Researcher: A loop tyrosine stands out at this site, surrounded by residues from both chains of an antibody Fv. The target is a DUF1488 family protein from Comamonadaceae.

Target sequence: MASLSISNAVAGLDGIEFTGTAGALQQRFVLYRDGLEDLEYQLFETDEALMQAFLRHKLHIAKVAAKALDEGKAGPRMIVLQSLLL

Starting Fv: VH: EVQLVESGGGLVKPGGSLRLSCAASGFTFDFGVFNWVRQAPGKGLEWVGRIFIGGEDPPTDYAAPVKGRFTISRDDSKNTLYLQMNSLKSEDTAVYYCTTRDPDLFTGISEDYWGQGTLVTVSS VL: QSVLTQPPSVSGAPGQRVTISCTGSSSSTDLKSRIYWYQQLPGTAPKLIIYGNINRASGVPDRFSASKSGPSASLAITGLQAEDEADYYCQSFSQSEGSFLVFGTGTKVTVL

Modelled complex:
């Protein structure tokens, strides 16, 4: 399966929304704030802190997003990434 | 199965040094945050420090009582973390655990992993 | 380092209910923090039993429950059993420092 590239990442109250691109397929994803906070054992009190946490794990998040596409989950709605397990 | 195993504990004199290891198996050692937590005999749990997994020059953070004396590092090829402890004091006597969280589908955590611990005794 | 205060011990007879409080020690450090609870049986590593204030971890019986209100949290054990005799710790994150795991002072549960 082609690797997934991430673009248009936006931090917000609920978490990070981003676009994943694998070949011709584009899909929107969301990773909830609580997931990154639990992973790093800390609260993110600003959007910048949340974005930096996302960027620290970006390569792994791309692999998880690619796995979701390989499992046939692509569609018009955002895919919620609730697990970072591969 | 995911497993963490600490090793390297023992008896050391004040001012000495010791290196602990935490070997991880059963998952890919390419992301996440690992912590060292200690417990003095008969006392509560105390956070010691942490290291991010993945990337170059991963961030580390340390609790105030150990900052400047303890260093956390990793060897990704061996899926192993290290805790280098220098200038040891009697108050560093404790069982040392490594621990990490396993994200789940709803909140990112439904369980975490702890090793069995390794005892460090600092005594004259 | 920030401290989460717990009673040193609580006790109950088999079948009874016990509760363990967990309270932040200063200011608003716990206003947004999620609370976790750990059980530590004698001679073993801590085991996560409650995450995200109220959720039971995998395999934890429903007689364990938790709540959080402001800077205070509570763990309840109903139908107390001999195997529940252990030390219990709450755990949270610090908002004001780079502290990441902040543990409570610990509570020994004794089954009479």
């Amino acid at each position: 399966m082609a690797s997934l590239s991430i673009s248009n990442a936006v931090a917000g109250l609920d978490g990070i929304e981003f676009t994943g691109t694998a070949g011709a397929l584009q899909q929107r994803f969301v990773l909830y704030r609580d997931g990154l906070e639990d992973l790093e054992y800390q609260l993110f009190e600003t959007d910048e802190a949340l974005m930096q946490a996302f960027l620290r794990h970006k390569l792994h998040i791309a692999k998880v997003a690619a796995k979701a596409l390989d499992e046939g989950k692509a569609g018009p709605r955002m895919i919620v990434l609730q697990s970072l397990l591969l | 199965e995911v497993q963490l195993v600490e090793s390297g504990g023992g008896l050391v004199k004040p001012g000495g040094s010791l290196r602990l290891s935490c070997a991880a198996s059963g998952f890919t050692f390419d992301f996440g945050v690992f912590n060292w937590v200690r417990q003095a005999p008969g006392k509560g749990l105390e956070w010691v420090g942490r290291i991010f997994i993945g990337g170059e020059d991963p961030p580390t953070d340390y609790a105030a009582p150990v900052k400047g004396r303890f260093t956390i590092s990793r060897d990704d090829s061996k899926n192993t973390l290290y805790l280098q402890m220098n200038s040891l004091k009697s108050e560093d006597t404790a069982v040392y655990y490594c621990t990490t969280r396993d994200p789940d589908l709803f909140t990112g955590i439904s369980e975490d992993y702890w090793g069995q611990g390794t005892l460090v005794t600092v005594s004259s | 380092q920030s401290v989460l205060t717990q009673p040193p011990s609580v006790s109950g007879a088999p079948g009874q209910r016990v509760t363990i409080s967990c309270t932040g020690s200063s200011s608003s450090t716990d206003l947004k923090s999620r609370i976790y609870w750990y059980q530590q049986l004698p001679g073993t590593a801590p085991k996560l039993i409650i995450y995200g204030n109220i959720n039971r971890a995998s395999g934890v019986p429903d007689r364990f429950s938790a709540s959080k209100s402001g800077p205070s949290a509570s763990l309840a054990i109903t139908g107390l059993q001999a195997e529940d005799e252990a030390d219990y710790y709450c755990q949270s994150f610090s908002q004001s420092e780079g502290s990441f795991l902040v543990f409570g002072t610990g509570t020994k549960v004794t089954v009479l």

Modeller: That is target Y41, with each chain numbered sequentially. Every structure here is computed, and every effect on binding is judged from a predicted interface rather than measured.

Researcher: Heavy-chain G32 only grazes target L39. Is predicted binding tighter or looser after G32Y?

Modeller: Much tighter, so this becomes the current lead. The ring rests against target L39 and H60, probably filling space that glycine leaves empty. The pose also shifts, and heavy-chain D30 loses its salt bridge to target K63.

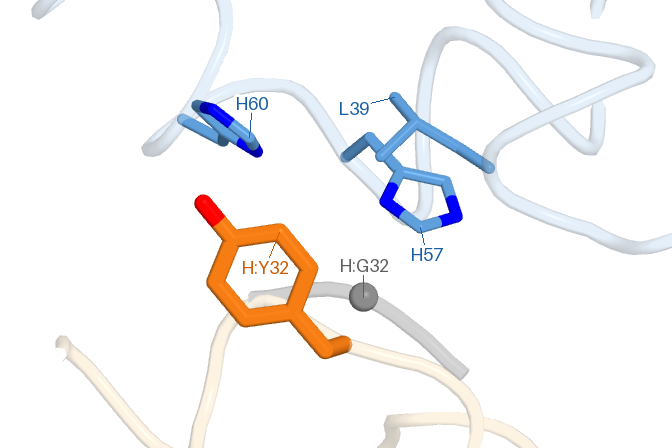
Heavy-chain G32Y, with the old residue gray, the new one orange, and target L39, H57 and H60 blue. The close-ups each come from a single predicted structure, whose polar contacts are dashed; the description keeps to bonds found in a majority of the models.

Researcher: Heavy-chain I53 touches target R56 and H57, and light-chain F93 touches target Y41, Q42 and L43. Does I53D with F93K leave affinity intact?

Modeller: No, predicted affinity drops sharply. The aspartate hydrogen-bonds to target H60 and meets K63, while the lysine loses target L43. Putting charges where hydrophobic groups sat may be costly, though either substitution could be responsible.

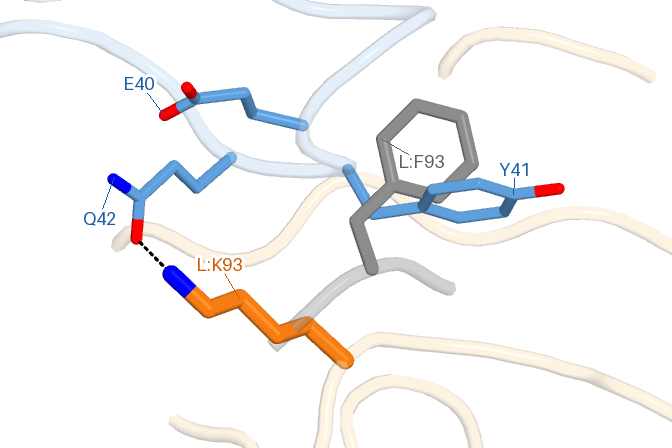
Light-chain F93K near target E40, Y41 and Q42, with the old binder overlaid on the new pose.

Researcher: Light-chain Y36 hydrogen-bonds to target D38. I only have budget for variants that improve binding. Does Y36L qualify?

Modeller: It doesn't; modelled binding goes down. Leucine makes no lasting target contact, and probably suffers from having no hydroxyl to offer the carboxylate.

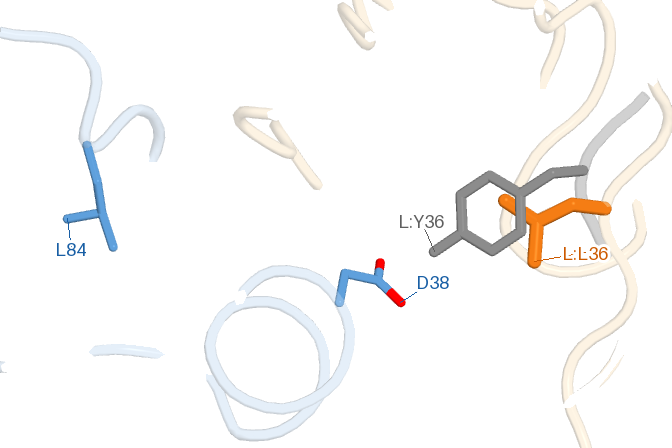
Light-chain Y36L with target D38 and L84.

Researcher: Light-chain R34 forms salt bridges with target D34, E37 and D38, and hydrogen-bonds to the D34 backbone. Tell me if R34L compromises binding.

Modeller: Yes, predicted binding is compromised. Leucine touches only target L43. The acidic patch loses a positive partner, which likely explains the decline.

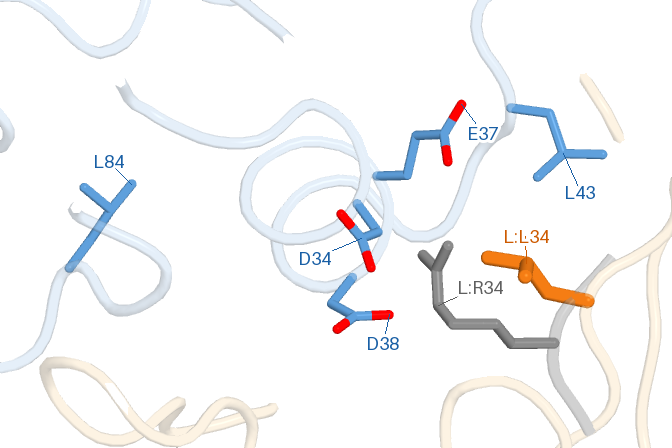
Light-chain R34L with target D34, E37, D38 and L43.

Researcher: Heavy-chain F31 lies against target L59, H60 and K63, and light-chain framework Y51 against target L84. If we make F31Y and Y51W, do we lose affinity?

Modeller: Yes, computed affinity falls. The new tyrosine trades target L59 for L86, and the tryptophan merely brushes target D38. The bulkier indole may fit poorly, but this step cannot separate the substitutions.

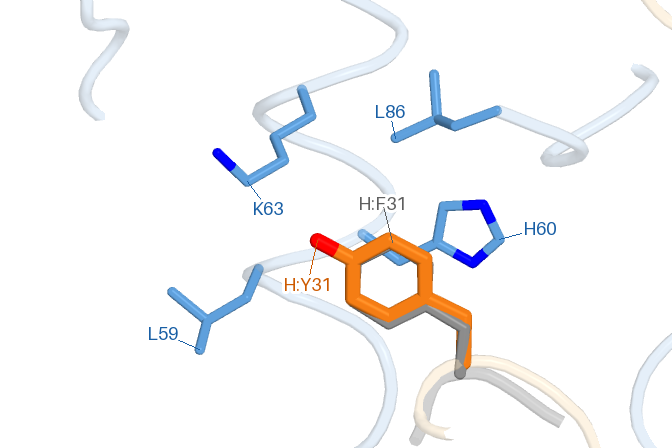
Heavy-chain F31Y with target L59, H60, K63 and L86.

Researcher: Now pair heavy-chain F31Y with heavy-chain T100S, where the threonine skims target Y41. Tighter or looser?

Modeller: Tighter, by prediction, and both enter the current lead. The tyrosine touches target L59 and H60, and the serine still skims Y41. These contacts don't explain the gain, though it casts suspicion on light-chain Y51W in the previous step.

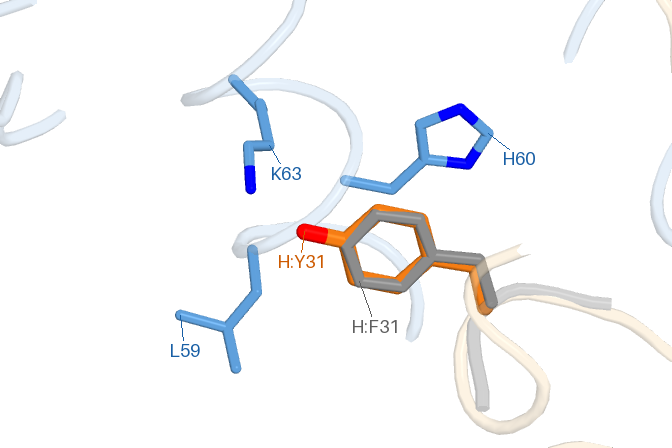
Heavy-chain F31Y with target L59, H60 and K63.

Researcher: Heavy-chain R50 hydrogen-bonds to the backbone of target E40 and Y41, while heavy-chain D104 hardly reaches target Q82. Does affinity survive R50K with D104Q?

Modeller: No, predicted affinity drops. Lysine keeps those bonds and glutamine stays peripheral, so the local contacts offer no explanation. Heavy-chain L105 does lose target L39, H60 and V64, suggesting a disturbed CDR-H3.

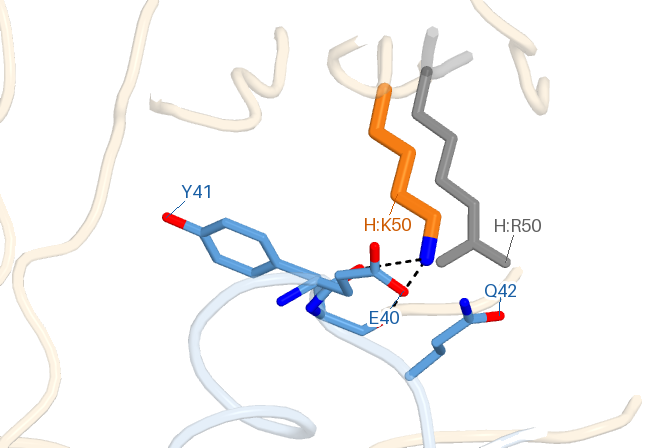
Heavy-chain R50K with target E40, Y41 and Q42.

Researcher: Heavy-chain Y31 contacts target L59 and H60, and heavy-chain I53 contacts target R56 and H57. Does Y31F with I53P earn a place in my budget?

Modeller: It doesn't; expected binding goes down. Phenylalanine regains target K63, and its backbone bonds to H57, while proline keeps only H57. Losing the hydroxyl may undo the earlier gain, but proline could also contribute.

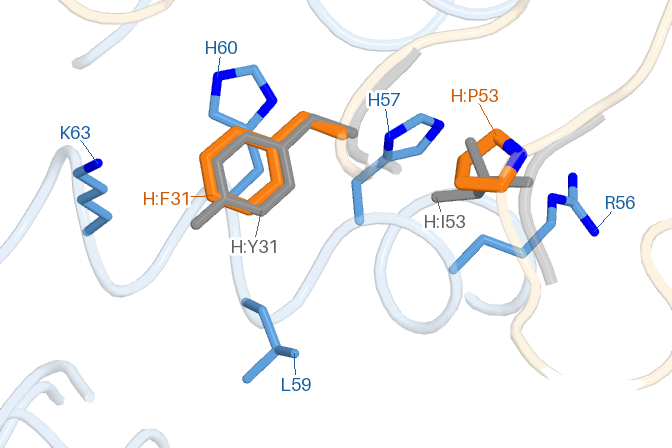
Heavy-chain Y31F and I53P with target R56, H57, L59, H60 and K63.

Researcher: Heavy-chain L105 nestles among target L31, G35, L39, H60 and V64, pairing backbones with Q82. Tell me if L105W compromises binding.

Modeller: Yes, modelled binding weakens. Tryptophan keeps most of those contacts, adds target I61 and hydrogen-bonds to H60, but loses G35. The contacts give no clear cause; perhaps the pocket suits a smaller side chain.

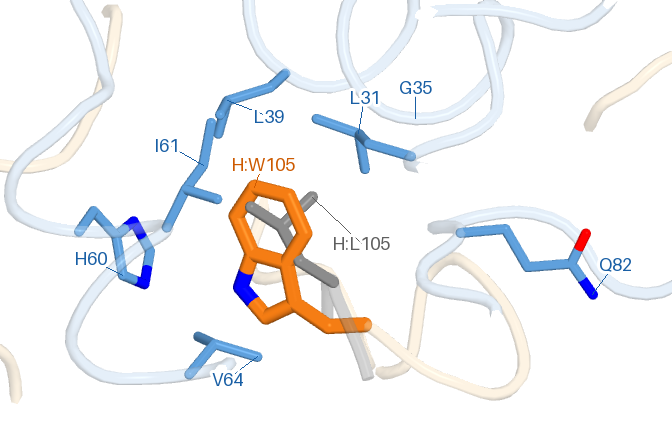
Heavy-chain L105W with target L31, G35, L39, H60, I61 and V64.

Researcher: Heavy-chain V33 sits against target L39, E40 and Y41, and heavy-chain G108 grazes target Q82, S83 and L84. If we make V33R and G108S, do we lose affinity?

Modeller: Yes, predicted affinity falls steeply. The antibody cannot be placed reliably, so its contacts are unknown. Arginine may be too large for the valine's space, though the serine could matter too.

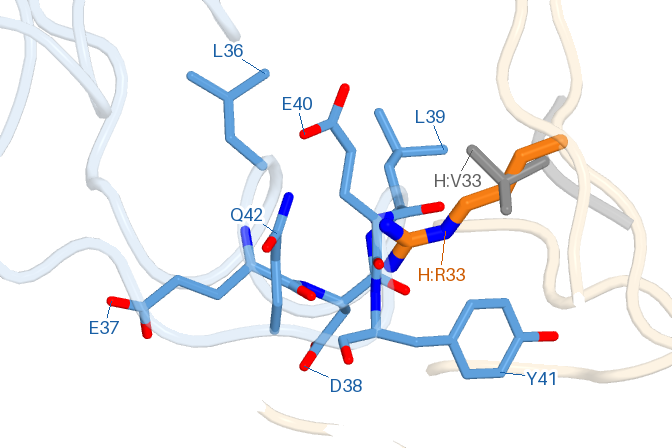
Heavy-chain V33R overlaid on the earlier design's pose, near target L39, E40 and Y41.

Researcher: Heavy-chain N35 touches target Y41, and heavy-chain G108 still skirts target Q82 to L84. Tighter or looser after N35M with G108M?

Modeller: Far looser in the prediction. Heavy-chain M35 retains target Y41 and heavy-chain M108 brushes target Q82, but heavy-chain Y32 comes off target L39 and H60. Added bulk at either position might unsettle the neighbouring loops.

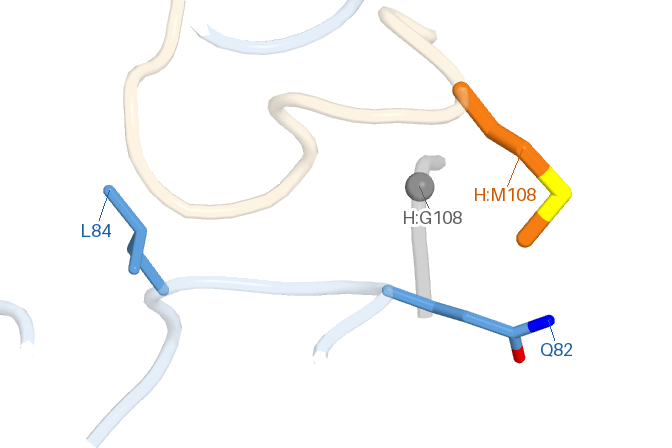
Heavy-chain G108M with target Q82 and L84.

Researcher: Heavy-chain R101 leans on target D38 and Y41, and its backbone hydrogen-bonds to Y41. Does R101F leave affinity intact?

Modeller: No, computed affinity drops greatly. Phenylalanine touches both residues, but the hydrogen bond disappears, the pose moves, and heavy-chain Y32 and V33 lose target L39. A flexible, positive side chain probably suits this acidic neighbourhood better than a rigid ring.

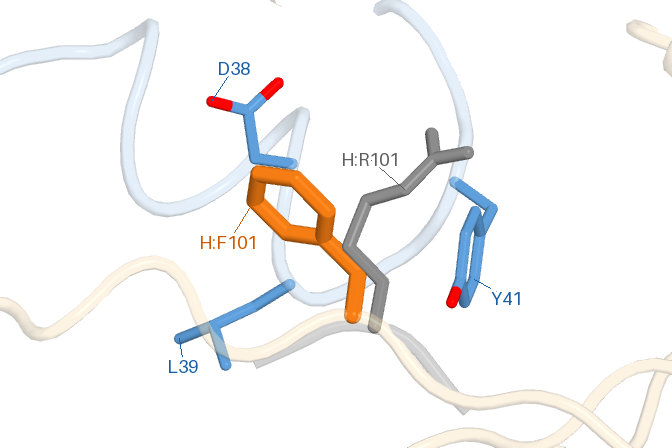
Heavy-chain R101F with target D38, L39 and Y41.

Researcher: Heavy-chain L105 occupies the pocket around target L31, L39 and V64, and light-chain I54 touches target L86. Does L105R with I54G qualify for my budget?

Modeller: It doesn't; predicted binding goes far down. In a shifted pose, arginine leaves the pocket to touch target Y32 and form a salt bridge with target D34. Glycine holds no steady contact. Vacating the hydrophobic pocket is a plausible cost, although neither substitution is tested alone.

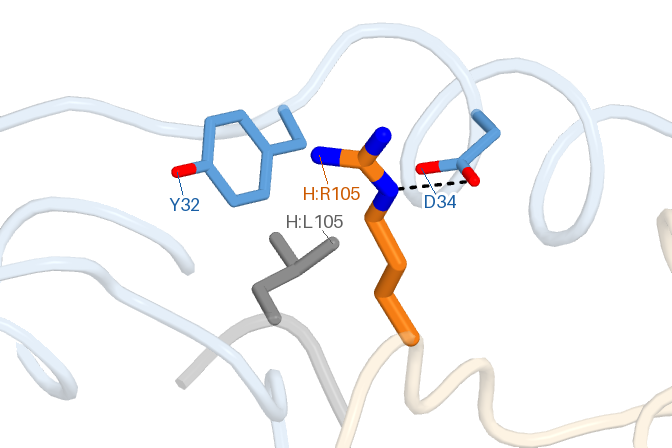
Heavy-chain L105R near target Y32 and D34, with the old binder overlaid on the new pose.

Researcher: Heavy-chain I53 meets target R56 and H57, and heavy-chain F106 meets target A68, E71, K73 and L81. Tell me if I53P with F106L compromises binding.

Modeller: It doesn't; it strengthens predicted binding, and both join the current lead. Leucine settles against target V64, K67 and A68. Proline keeps target H57, while heavy-chain F52 picks up target R56. Leucine may fit this helix face better, but the credit belongs to the pair.

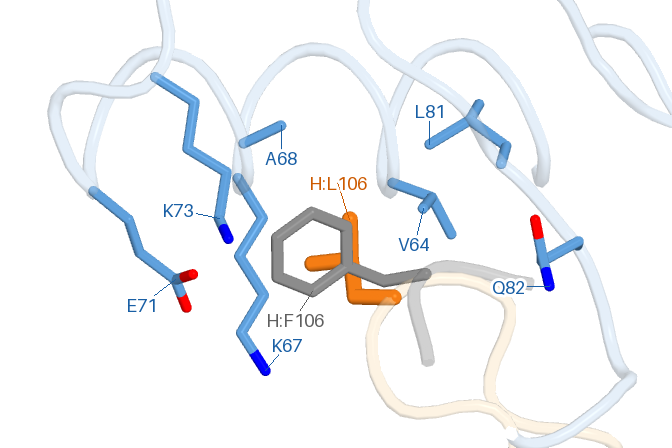
Heavy-chain F106L with target V64, K67, A68, E71, K73 and L81.

Researcher: Light-chain K32 has only glancing contact with target L43. If we make K32R, do we lose affinity?

Modeller: No, expected affinity is kept at about the same level, so the current lead stands. Arginine rests on target L43 and forms a salt bridge with E37, but also approaches target R33. Attraction and repulsion may cancel.

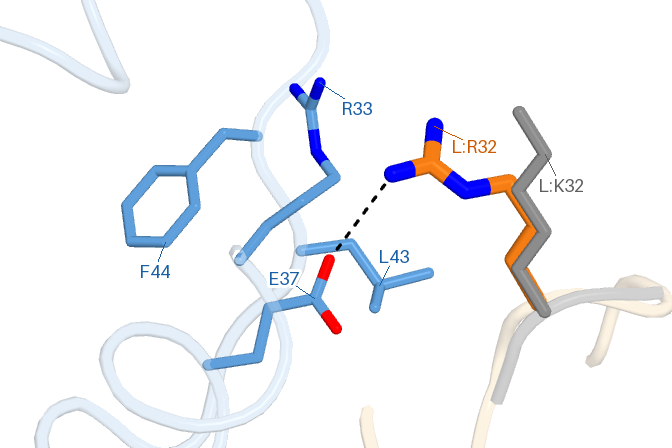
Light-chain K32R with target R33, E37 and L43.

Researcher: Heavy-chain F52 lies against target E40 and R56, and light-chain Y51 now just brushes target L85. Tighter or looser after F52E with Y51S?

Modeller: Much looser, as modelled, with no trustworthy arrangement of the complex. Replacing a ring with a negative charge beside target E40 could cost packing and add repulsion, but the serine's share is unknown.

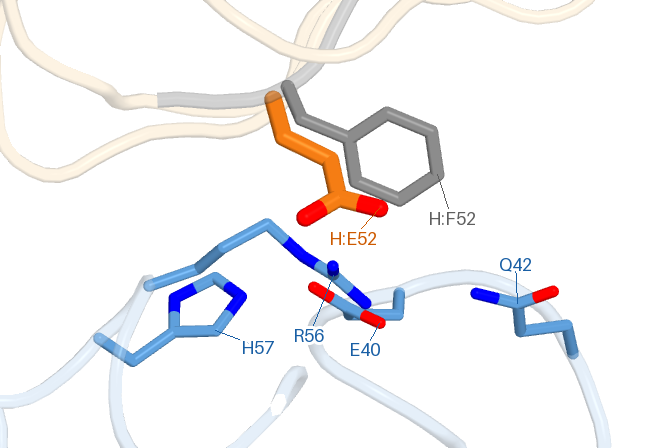
Heavy-chain F52E overlaid on the earlier design's pose, near target E40, Q42, R56 and H57.

Researcher: Heavy-chain S100 skims target Y41. Does reverting it with S100T leave affinity intact?

Modeller: Yes, predicted affinity is essentially intact, and the current lead keeps serine. Threonine makes the same faint contact. This suggests that heavy-chain F31Y supplied the gain when paired with T100S, although the background has since changed.

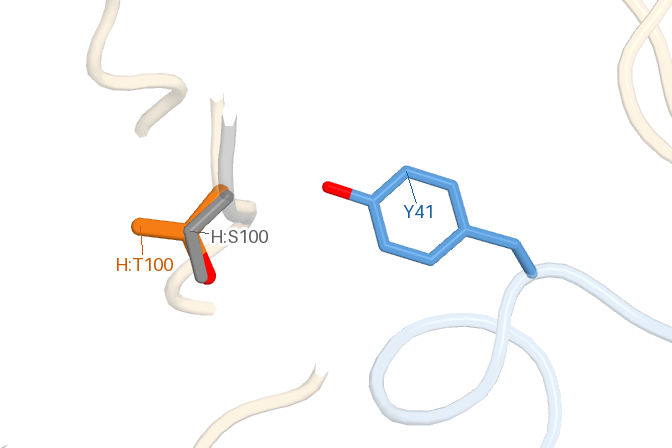
Heavy-chain S100T with target Y41.

Researcher: Heavy-chain F34 has no lasting target contact, and light-chain F100 grazes target Y41. Does F34M with F100Y qualify as an improvement?

Modeller: It doesn't; computed binding is about flat, and neither is kept. Methionine makes no steady contact, and tyrosine only brushes target Y41 and Q42. Both are probably too peripheral for such mild substitutions to matter.

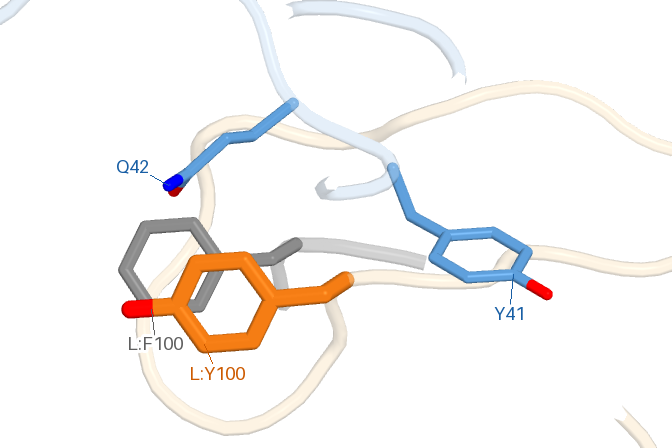
Light-chain F100Y with target Y41 and Q42.

Researcher: Which design comes out best overall?

Modeller: The one carrying heavy-chain F31Y, G32Y, I53P, T100S and F106L, with the light chain unchanged. Its interface is confidently modelled, and it is predicted to bind far better than the start.

Final Fv: VH: EVQLVESGGGLVKPGGSLRLSCAASGFTFDYYVFNWVRQAPGKGLEWVGRIFPGGEDPPTDYAAPVKGRFTISRDDSKNTLYLQMNSLKSEDTAVYYCTSRDPDLLTGISEDYWGQGTLVTVSS VL: QSVLTQPPSVSGAPGQRVTISCTGSSSSTDLKSRIYWYQQLPGTAPKLIIYGNINRASGVPDRFSASKSGPSASLAITGLQAEDEADYYCQSFSQSEGSFLVFGTGTKVTVL

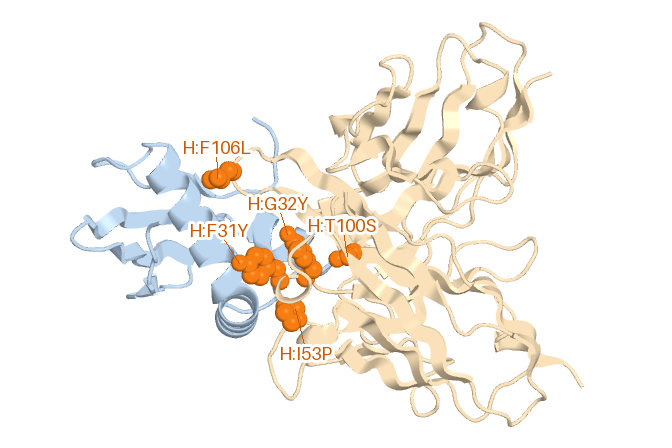
The final complex, with the target pale blue, the binder pale orange and the substituted side chains as orange spheres.

Researcher: What does this target want from a binder?

Modeller: The predictions favor tyrosine at heavy-chain 32, against target L39 and H60, and probably at heavy-chain 31 too. They favor leucine at heavy-chain 105, by target L31 and G35, and leucine at heavy-chain 106 together with proline at 53.

Around target E40 and Y41, they favor keeping heavy-chain V33, N35, R50, F52 and R101 and light-chain F93, though only R101 is tested alone. The acidic patch at target E37 and D38 is best served by the charge of light-chain R34 and the hydroxyl of light-chain Y36.

Mild substitutions at marginal contacts appear tolerated. The predictions argue against removing those polar partners, putting charges into hydrophobic contacts, or enlarging side chains that already fit, even when doing so adds a hydrogen bond or salt bridge.